# Side-chain substitutions in a minibinder against a Leptospira phage baseplate protein

The target is a phage baseplate protein from Leptospira.

Target sequence: MESPPEGIDYITNLETDPIQQGQFRETRTSVRSRLQTAEGVSSKWTPAWYISEAESFAFVKRAIFKSAKTLGTDGEVRILLQGSVGSLTTAQLNQVQDHFNSEENDPGGVAHLAAQNINEAVINKTVTVKFSSADRIPSQSVLDQIKDEYFLSLSEGQDFVDAQLKSLYQALPNCIDVEFNPLGNVDVAPGALASPGPGFQVVGTVYV

Starting minibinder: QLIEDFFPDPEEWRYAFNLLQNLAIDAWNGELTKEEVDEIIEEEIDDEEAREFFRRVIRDFVKAGGKDFDAQ

The predicted pose of the binder on its target:
């Protein structure tokens, strides 16, 4: 059997401290794929460049690129931002906007980027993850990381699907069952992003 | 049961689970093909039962998201 040594292998991120909000640990495969993409596409003004640059800001969790064609306005680029702690303030939006509209990033003022907050479909549920015994319940940070990464996997307009998140939790060691309250998928409108609200809670319990 | 036998140490378990979750997400998003996912699973995991567990979770995640993992 081949297993990684003691929790550290080819992971390119340091494991000594968790990275703050807006950053996620990635497998070596995912990191290698992203590095290859960045090396092969270094051009400015592509959708990938806008997204990557916007997500480099600590207060930005997700960015969605919108071309002028999608918005029906000539020559404008819009970027829709999900904040790491909540809706971005005007100062934060301006910081992103000024970065993209600087002479270095938009010489001649061609793109005229507008930064704005994305519409969020706020979801509140209690997700009860049931384990075989109390000493088998993972830490709250593990349970929350799984939920956070699932939400990050959802694109604009993609629904929250109970069964998708359940399949991840059921892969946890000693997990017997996962219950959702309220039960059921959440439809997400085009142009909106599923987001966990203050009432979205993941609770580890013992299966009875 | 398989998970407990294969990943008894919490740090090993966390590594394996992060790999699993990222594979499921990348497969669903189309960043990895089924063949690429299978290659990574075979490279990282020696135990066939653990490999099948990974494939089942990934298939279920992708199917729940409206796609078919086994259809390349």
């Amino acid at each position: 059997m081949e297993s990684p040594p003691e929790g550290i292998d080819y992971i390119t991120n340091l494991e000594t401290d968790p990275i703050q909000q807006g950053q996620f640990r990635e497998t070596r495969t995912s990191v290698r794929s992203r590095l290859q993409t960045a090396e092969g596409v270094s051009s400015k003004w592509t959708p990938a460049w806008y997204i990557s640059e916007a997500e480099s800001f600590a207060f930005v969790k997700r960015a969605i690129f919108k071309s002028a064609k999608t918005l029906g306005t000539d020559g404008e680029v819009r970027i829709l931002l999900q904040g790491s702690v909540g809706s971005l303030t005007t100062a934060q939006l301006n910081q992103v906007q000024d970065h993209f509209n600087s002479e270095e990033n938009d010489p001649g003022g061609v793109a005229h980027l507008a930064a704005q907050n994305i519409n969020e479909a706020v979801i509140n549920k209690t997700v009860t993850v049931k384990f075989s015994s109390a000493d088998r319940i993972p830490s709250q940070s593990v349970l929350d990381q799984i939920k956070d990464e699932y939400f990050l996997s959802l694109s604009e307009g993609q629904d929250f699907v109970d069964a998708q998140l359940k399949s991840l939790y059921q892969a946890l060691p000693n997990c017997i069952d996962v219950e959702f309250n309220p039960l059921g998928n959440v439809d997400v409108a085009p142009g909106a992003l599923a987001s966990p609200g203050p009432g979205f809670q993941v609770v580890g319990t013992v299966y009875v | 049961q398989l998970i407990e036998d294969f990943f008894p140490d919490p740090e090993e378990w966390r590594y394996a689970f992060n790999l699993l979750q990222n594979l499921a997400i990348d497969a669903w998003n189309g960043e990895l093909t089924k063949e690429e996912v299978d290659e990574i699973i075979e490279e990282e995991i020696d135990d066939e039962e653990a490999r099948e567990f990974f494939r089942r979770v990934i298939r279920d995640f992708v199917k729940a998201g409206g796609k078919d993992f086994d259809a390349q």

All structures and effects on binding here are computational predictions, not measurements.

## Helix 1 and its target contacts

The first variant, F17Y in binder helix 1, ranks about level with the starting design, which remains the baseline. F17 lies against a hydrophobic patch formed by target I146, A171 and L172. Tyrosine keeps that packing and adds a hydrogen bond to the backbone of target L168, but the binder shifts and its W13 loses contact with target L172. The new bond may only offset that loss and the cost of burying a hydroxyl.

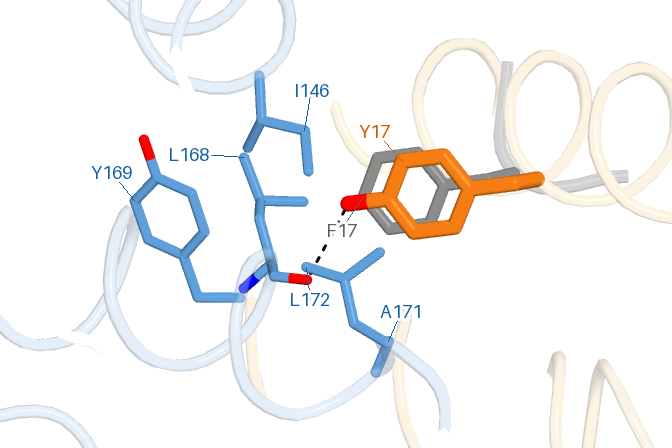
F17Y near target I146, L168, A171 and L172, with the old side chain in gray, the new one in orange and target residues in blue. In every panel, a dashed line is a polar contact in that particular model; some don't hold up in repeat predictions, and the text doesn't count them.

R14Y, also in helix 1, is predicted to bind far more tightly and becomes the baseline. The arginine only grazes target V142, and the tyrosine only grazes target Q145, so direct contacts do not explain the gain. Replacing a flexible, charged side chain with an aromatic ring may help through the accompanying shift in pose.

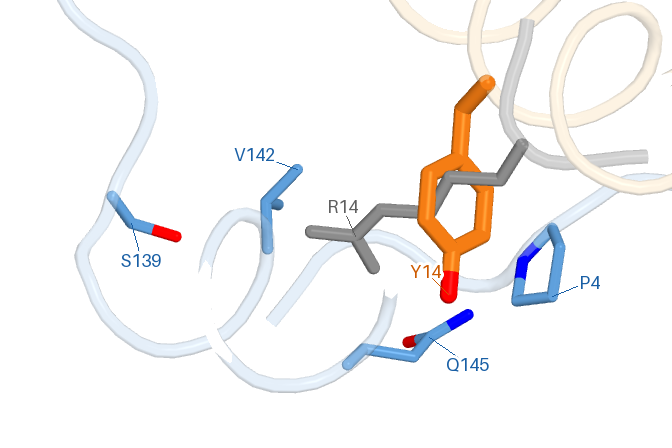
R14Y with target S139, V142 and Q145.

On this new baseline, F17Y ranks lower and is dropped. Here F17 packs against target L168 as well as I146, A171 and L172. Tyrosine trades the L168 packing for a hydrogen bond to that residue's backbone, while binder N18 loses its hydrogen bond to target Q145. The hydroxyl seems to disturb more than it contributes in this pose.

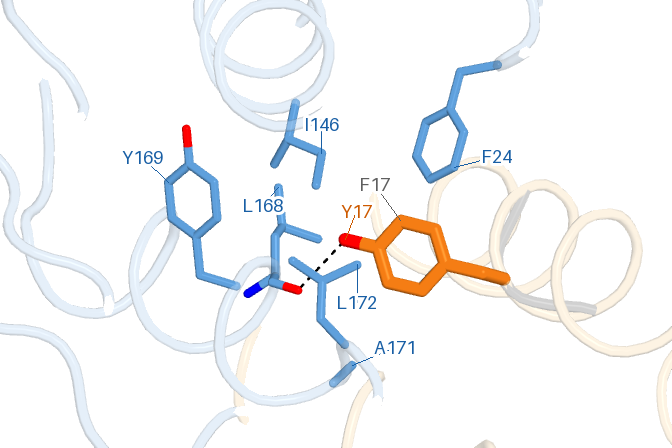
F17Y among target I146, L168, Y169, A171 and L172.

Further along helix 1, N22G leaves the ranking essentially unchanged and is not kept. N22 rests against target R28 and hydrogen-bonds to it, whereas glycine makes no lasting contact. The interaction apparently adds little, as is common for polar contacts that water can replace.

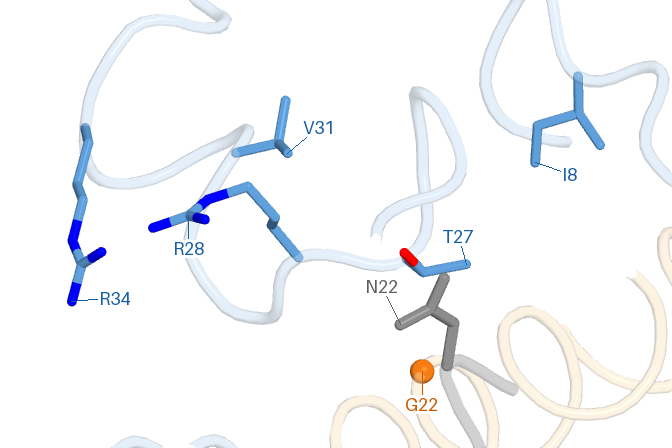
N22G beside target T27, R28 and V31.

## Helices 3 and 2

The calculation strongly disfavors F61N in helix 3, so phenylalanine stays. Its ring nestles against target Y150, Q164 and L168, and its backbone hydrogen-bonds to Q164. With asparagine, the binder cannot be placed reliably on the target. Asparagine offers the same backbone groups, so the likely problem is a small polar amide standing in for a broad nonpolar ring.

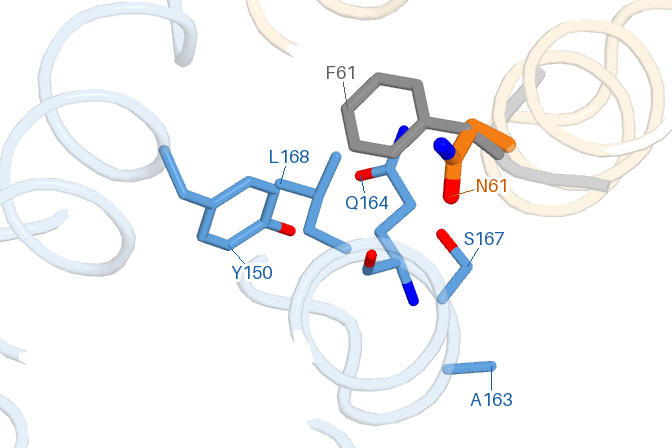
F61N with target Y150, Q164, S167 and L168.

I40V in helix 2 ranks about the same, and the baseline stands. Neither side chain makes steady contact with the target, which fits the small effect of trimming one carbon. The pose does move, breaking a salt bridge between binder D26 and target R28, again suggesting that contacts with R28 are dispensable.

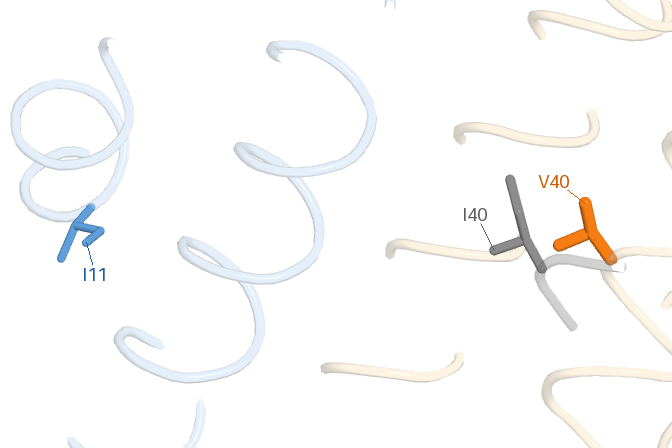
I40V shown with target I11.

## Around target L172 and P173

F17L in helix 1 is predicted to bind much more weakly and is discarded. Where phenylalanine packs against target I146, L168, A171 and L172, leucine only brushes I146, A171 and L172. The binder also loses the hydrogen bonds from its N18 to target Q145 and from its Q21 to the target I146 backbone, along with the packing of its W28 against target S153. Hydrophobicity alone seems insufficient, and the ring's reach and flat shape may seat the whole helix.

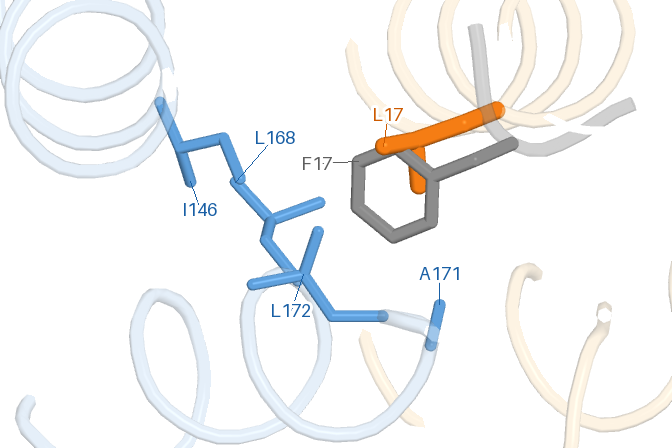
F17L facing target I146, L168, A171 and L172.

In the binder's N-terminal loop, E4Y makes no clear difference to the ranking and is not adopted. E4 forms a salt bridge with target R136, hydrogen-bonds to N174 and leans on P173. Tyrosine retains only the proline contact, and the salt bridge from binder D26 to target R28 disappears too. Either these polar interactions are worth little, or a ring against proline makes up for them.

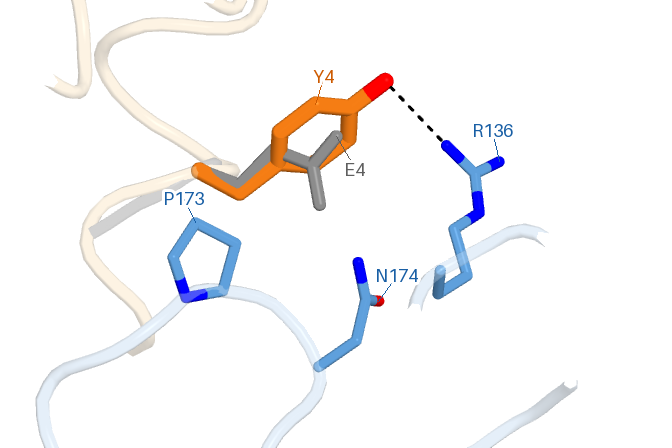
E4Y next to target R136, P173 and N174.

L2S, in the same loop, ranks on a par with the baseline, so leucine stays. L2 skims target L172, P173, N174 and C175, and serine makes similarly faint contact from A171 to N174. Binder W13 loses its packing against target L172, and binder N18 its bond to target Q145, without an evident net cost. The leucine appears to bury too little surface to act as an anchor.

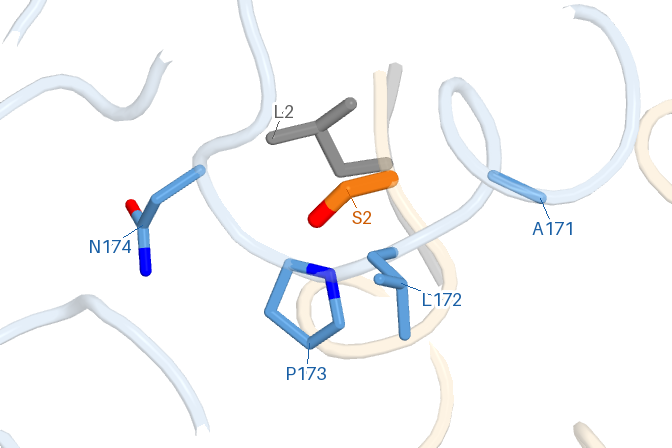
L2S alongside target A171, L172, P173 and N174.

## The target A163 surface and binder helix 2

A64G in helix 3 ranks far worse and is rejected. The alanine methyl sits against target A163 and Q164, and without it the prediction finds no dependable binding pose. Glycine both removes that packing and tends to destabilize helices, and this variant cannot separate the two effects.

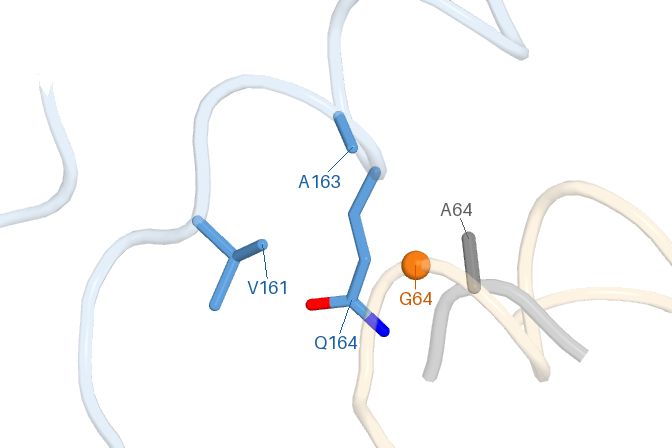
A64G near target V161, A163 and Q164.

With E36Y in helix 2, predicted affinity is about unchanged, and the baseline is retained. Although the pose shifts, neither glutamate nor tyrosine engages the target consistently. An added aromatic ring presumably offers little when it has no surface to settle against.

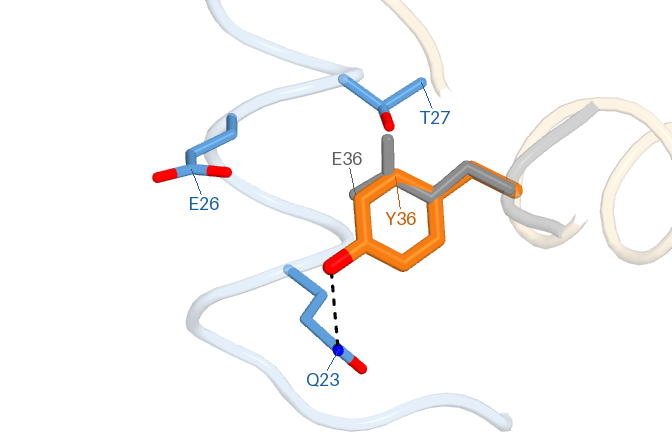
E36Y with target Q23, E26 and T27.

## Helix 1 and the N-terminal loop

N29H in helix 1 is expected to enhance affinity, and it joins R14Y in the baseline. N29 hydrogen-bonds to the backbone of target S153. Histidine preserves that bond and also packs against S153, which plausibly explains the gain: an imidazole can donate a hydrogen bond as an amide does while offering more flat surface. The variant ranks higher despite losing the salt bridge from binder D26 to target R28.

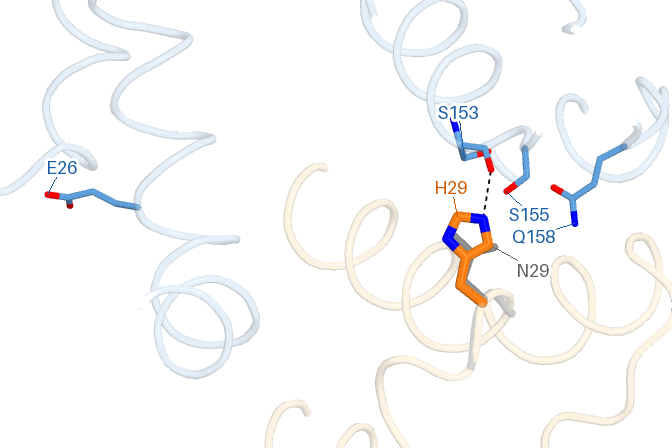
N29H beside target S153, S155 and Q158.

F17E is expected to reduce affinity sharply and is not carried forward. The phenylalanine's fit against target I146, L168, A171 and L172 gives way to a complex with no well-defined arrangement. A carboxylate in this nonpolar patch would have to shed water without gaining a charged partner, a probable penalty on top of losing the ring.

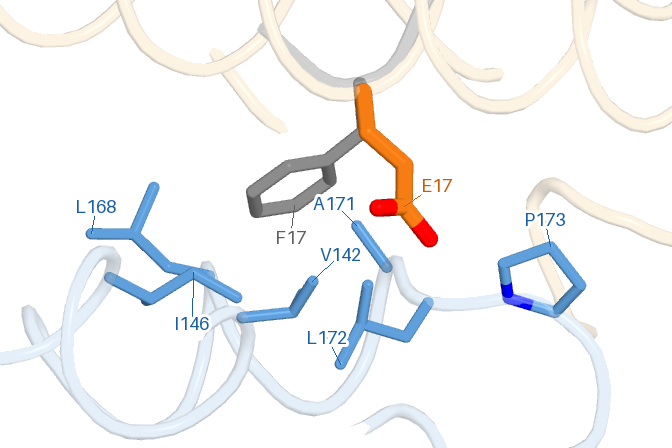
F17E amid target I146, L168, A171 and L172.

Repeated with H29 in place, E4Y again ranks about even and is left out. In this baseline the glutamate makes only glancing contact with target P173, while tyrosine packs against it more fully. Aromatic rings often pair well with proline, but here the closer contact brings no predicted benefit.

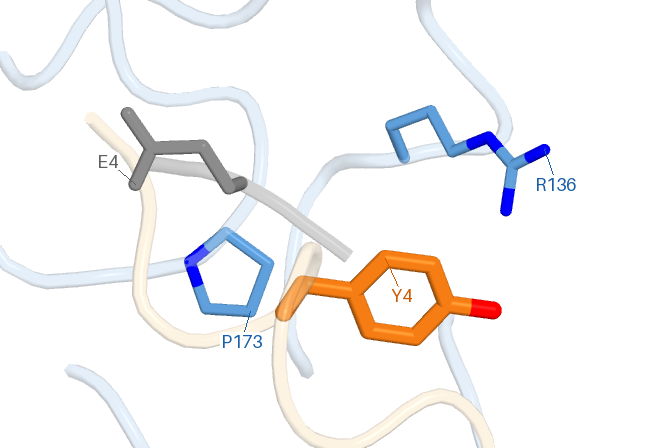
E4Y with target R136 and P173.

## Helix 3 against target Q164

F61W ranks far lower, leaving the baseline as it is. F61 fits against target Y150, Q164 and L168, but with tryptophan the binder's position becomes uncertain. Since tryptophan is also aromatic and largely nonpolar, its greater bulk or different shape is the likely obstacle.

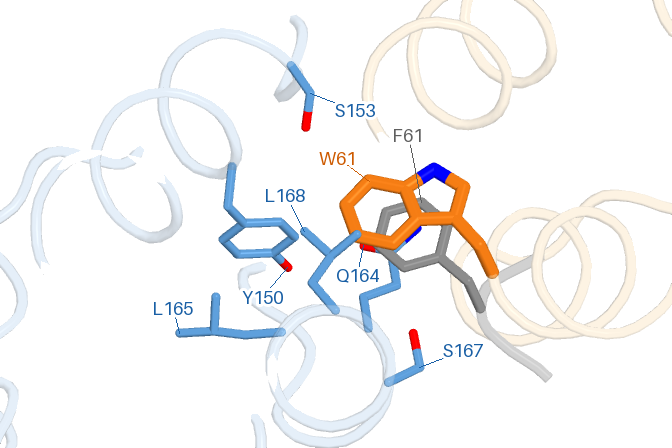
F61W among target Y150, Q164, L165 and L168.

F61H is also heavily disfavored by the calculation and is set aside. No convincing bound arrangement emerges to replace the phenylalanine's contacts with target Y150, Q164 and L168. Histidine keeps a flat ring, but a smaller and more polar one. Together with asparagine and tryptophan, it suggests that this site selects for both size and nonpolar character.

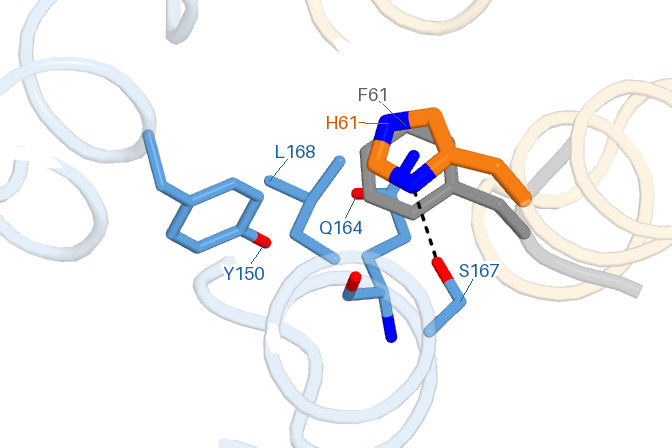
F61H facing target Y150, Q164, S167 and L168.

A64L is predicted to bind more weakly, so alanine remains. Leucine still contacts target A163 and Q164, but the binder moves: its I25 gains contact with target E149 while its V57 comes away from target A171. The larger side chain may wedge helix 3 out of position. Given the glycine result, alanine looks well sized for this spot.

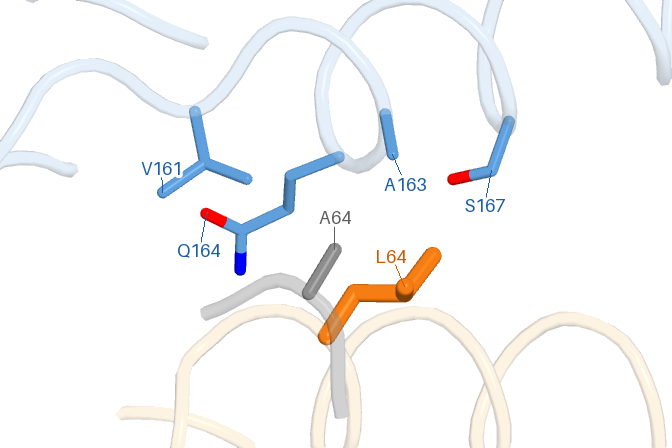
A64L near target V161, A163, Q164 and S167.

## The N-terminal loop beside target A171

On the baseline carrying R14Y and N29H, L2S ranks higher and is kept. Here L2 has no persistent target contact, while serine lightly touches target A171, L172, P173 and N174. The more telling change is next door, where binder I3 gains a backbone-to-backbone hydrogen bond with target A171. A small polar residue may let the loop settle close enough to form it. The same substitution is neutral without N29H, so its value appears to depend on the rest of the binder.

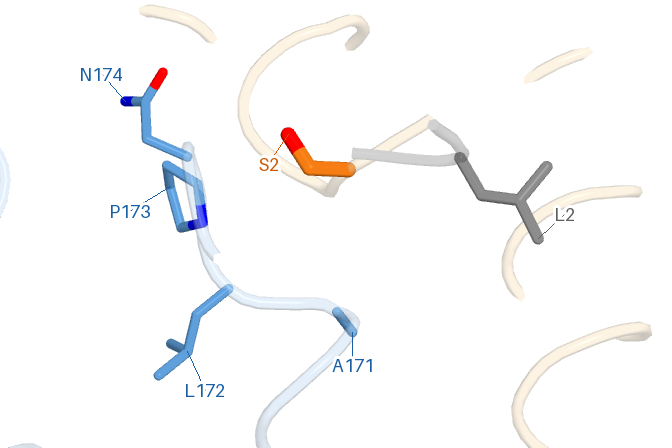
L2S with target A171, L172, P173 and N174.

## What this target wants from a binder

The best design combines L2S, R14Y and N29H. It ranks far higher than the starting design, and its interface is predicted with confidence.

Final sequence: QSIEDFFPDPEEWYYAFNLLQNLAIDAWHGELTKEEVDEIIEEEIDDEEAREFFRRVIRDFVKAGGKDFDAQ

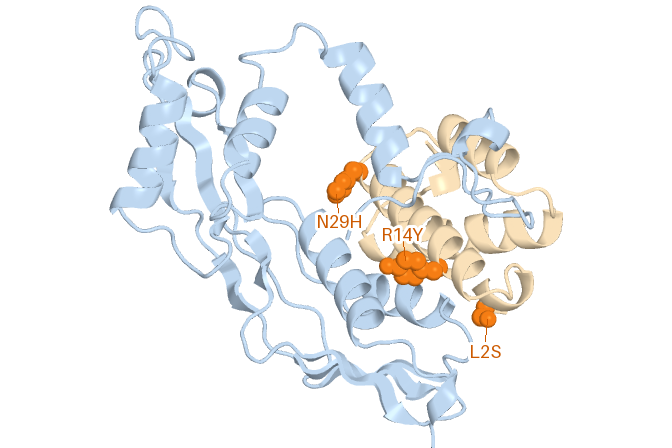
The whole final complex, with the target in pale blue, the binder in pale orange and the side chains changed by L2S, R14Y and N29H as orange spheres.

The predictions favor an interface built on closely fitted nonpolar side chains. Binder F17 covers target I146, L168, A171 and L172, binder F61 meets target Y150, Q164 and L168, and binder A64 tucks against target A163 and Q164. No substitution tried at these positions ranks higher. Binder W13, Q21, I25, W28, F53 and V57 supply surrounding contacts, though no variant tests them directly.

The predicted gains lie around that core. Binder position 14 favors tyrosine over arginine, and in the final model Y14 packs against target V142 and hydrogen-bonds to Q145. Position 29 favors histidine, which both bonds to and packs against target S153. With that histidine present, position 2 favors serine over leucine, probably by letting the loop backbone pair with target A171.

The calculations argue against a hydroxyl, a charge or a shorter aliphatic side chain at binder position 17, against bulkier or more polar residues at 61, and against either removing or enlarging the methyl at 64. They are largely indifferent to the substitutions tried at binder positions 4, 22, 36 and 40, and give little reason to preserve polar contacts with target R28.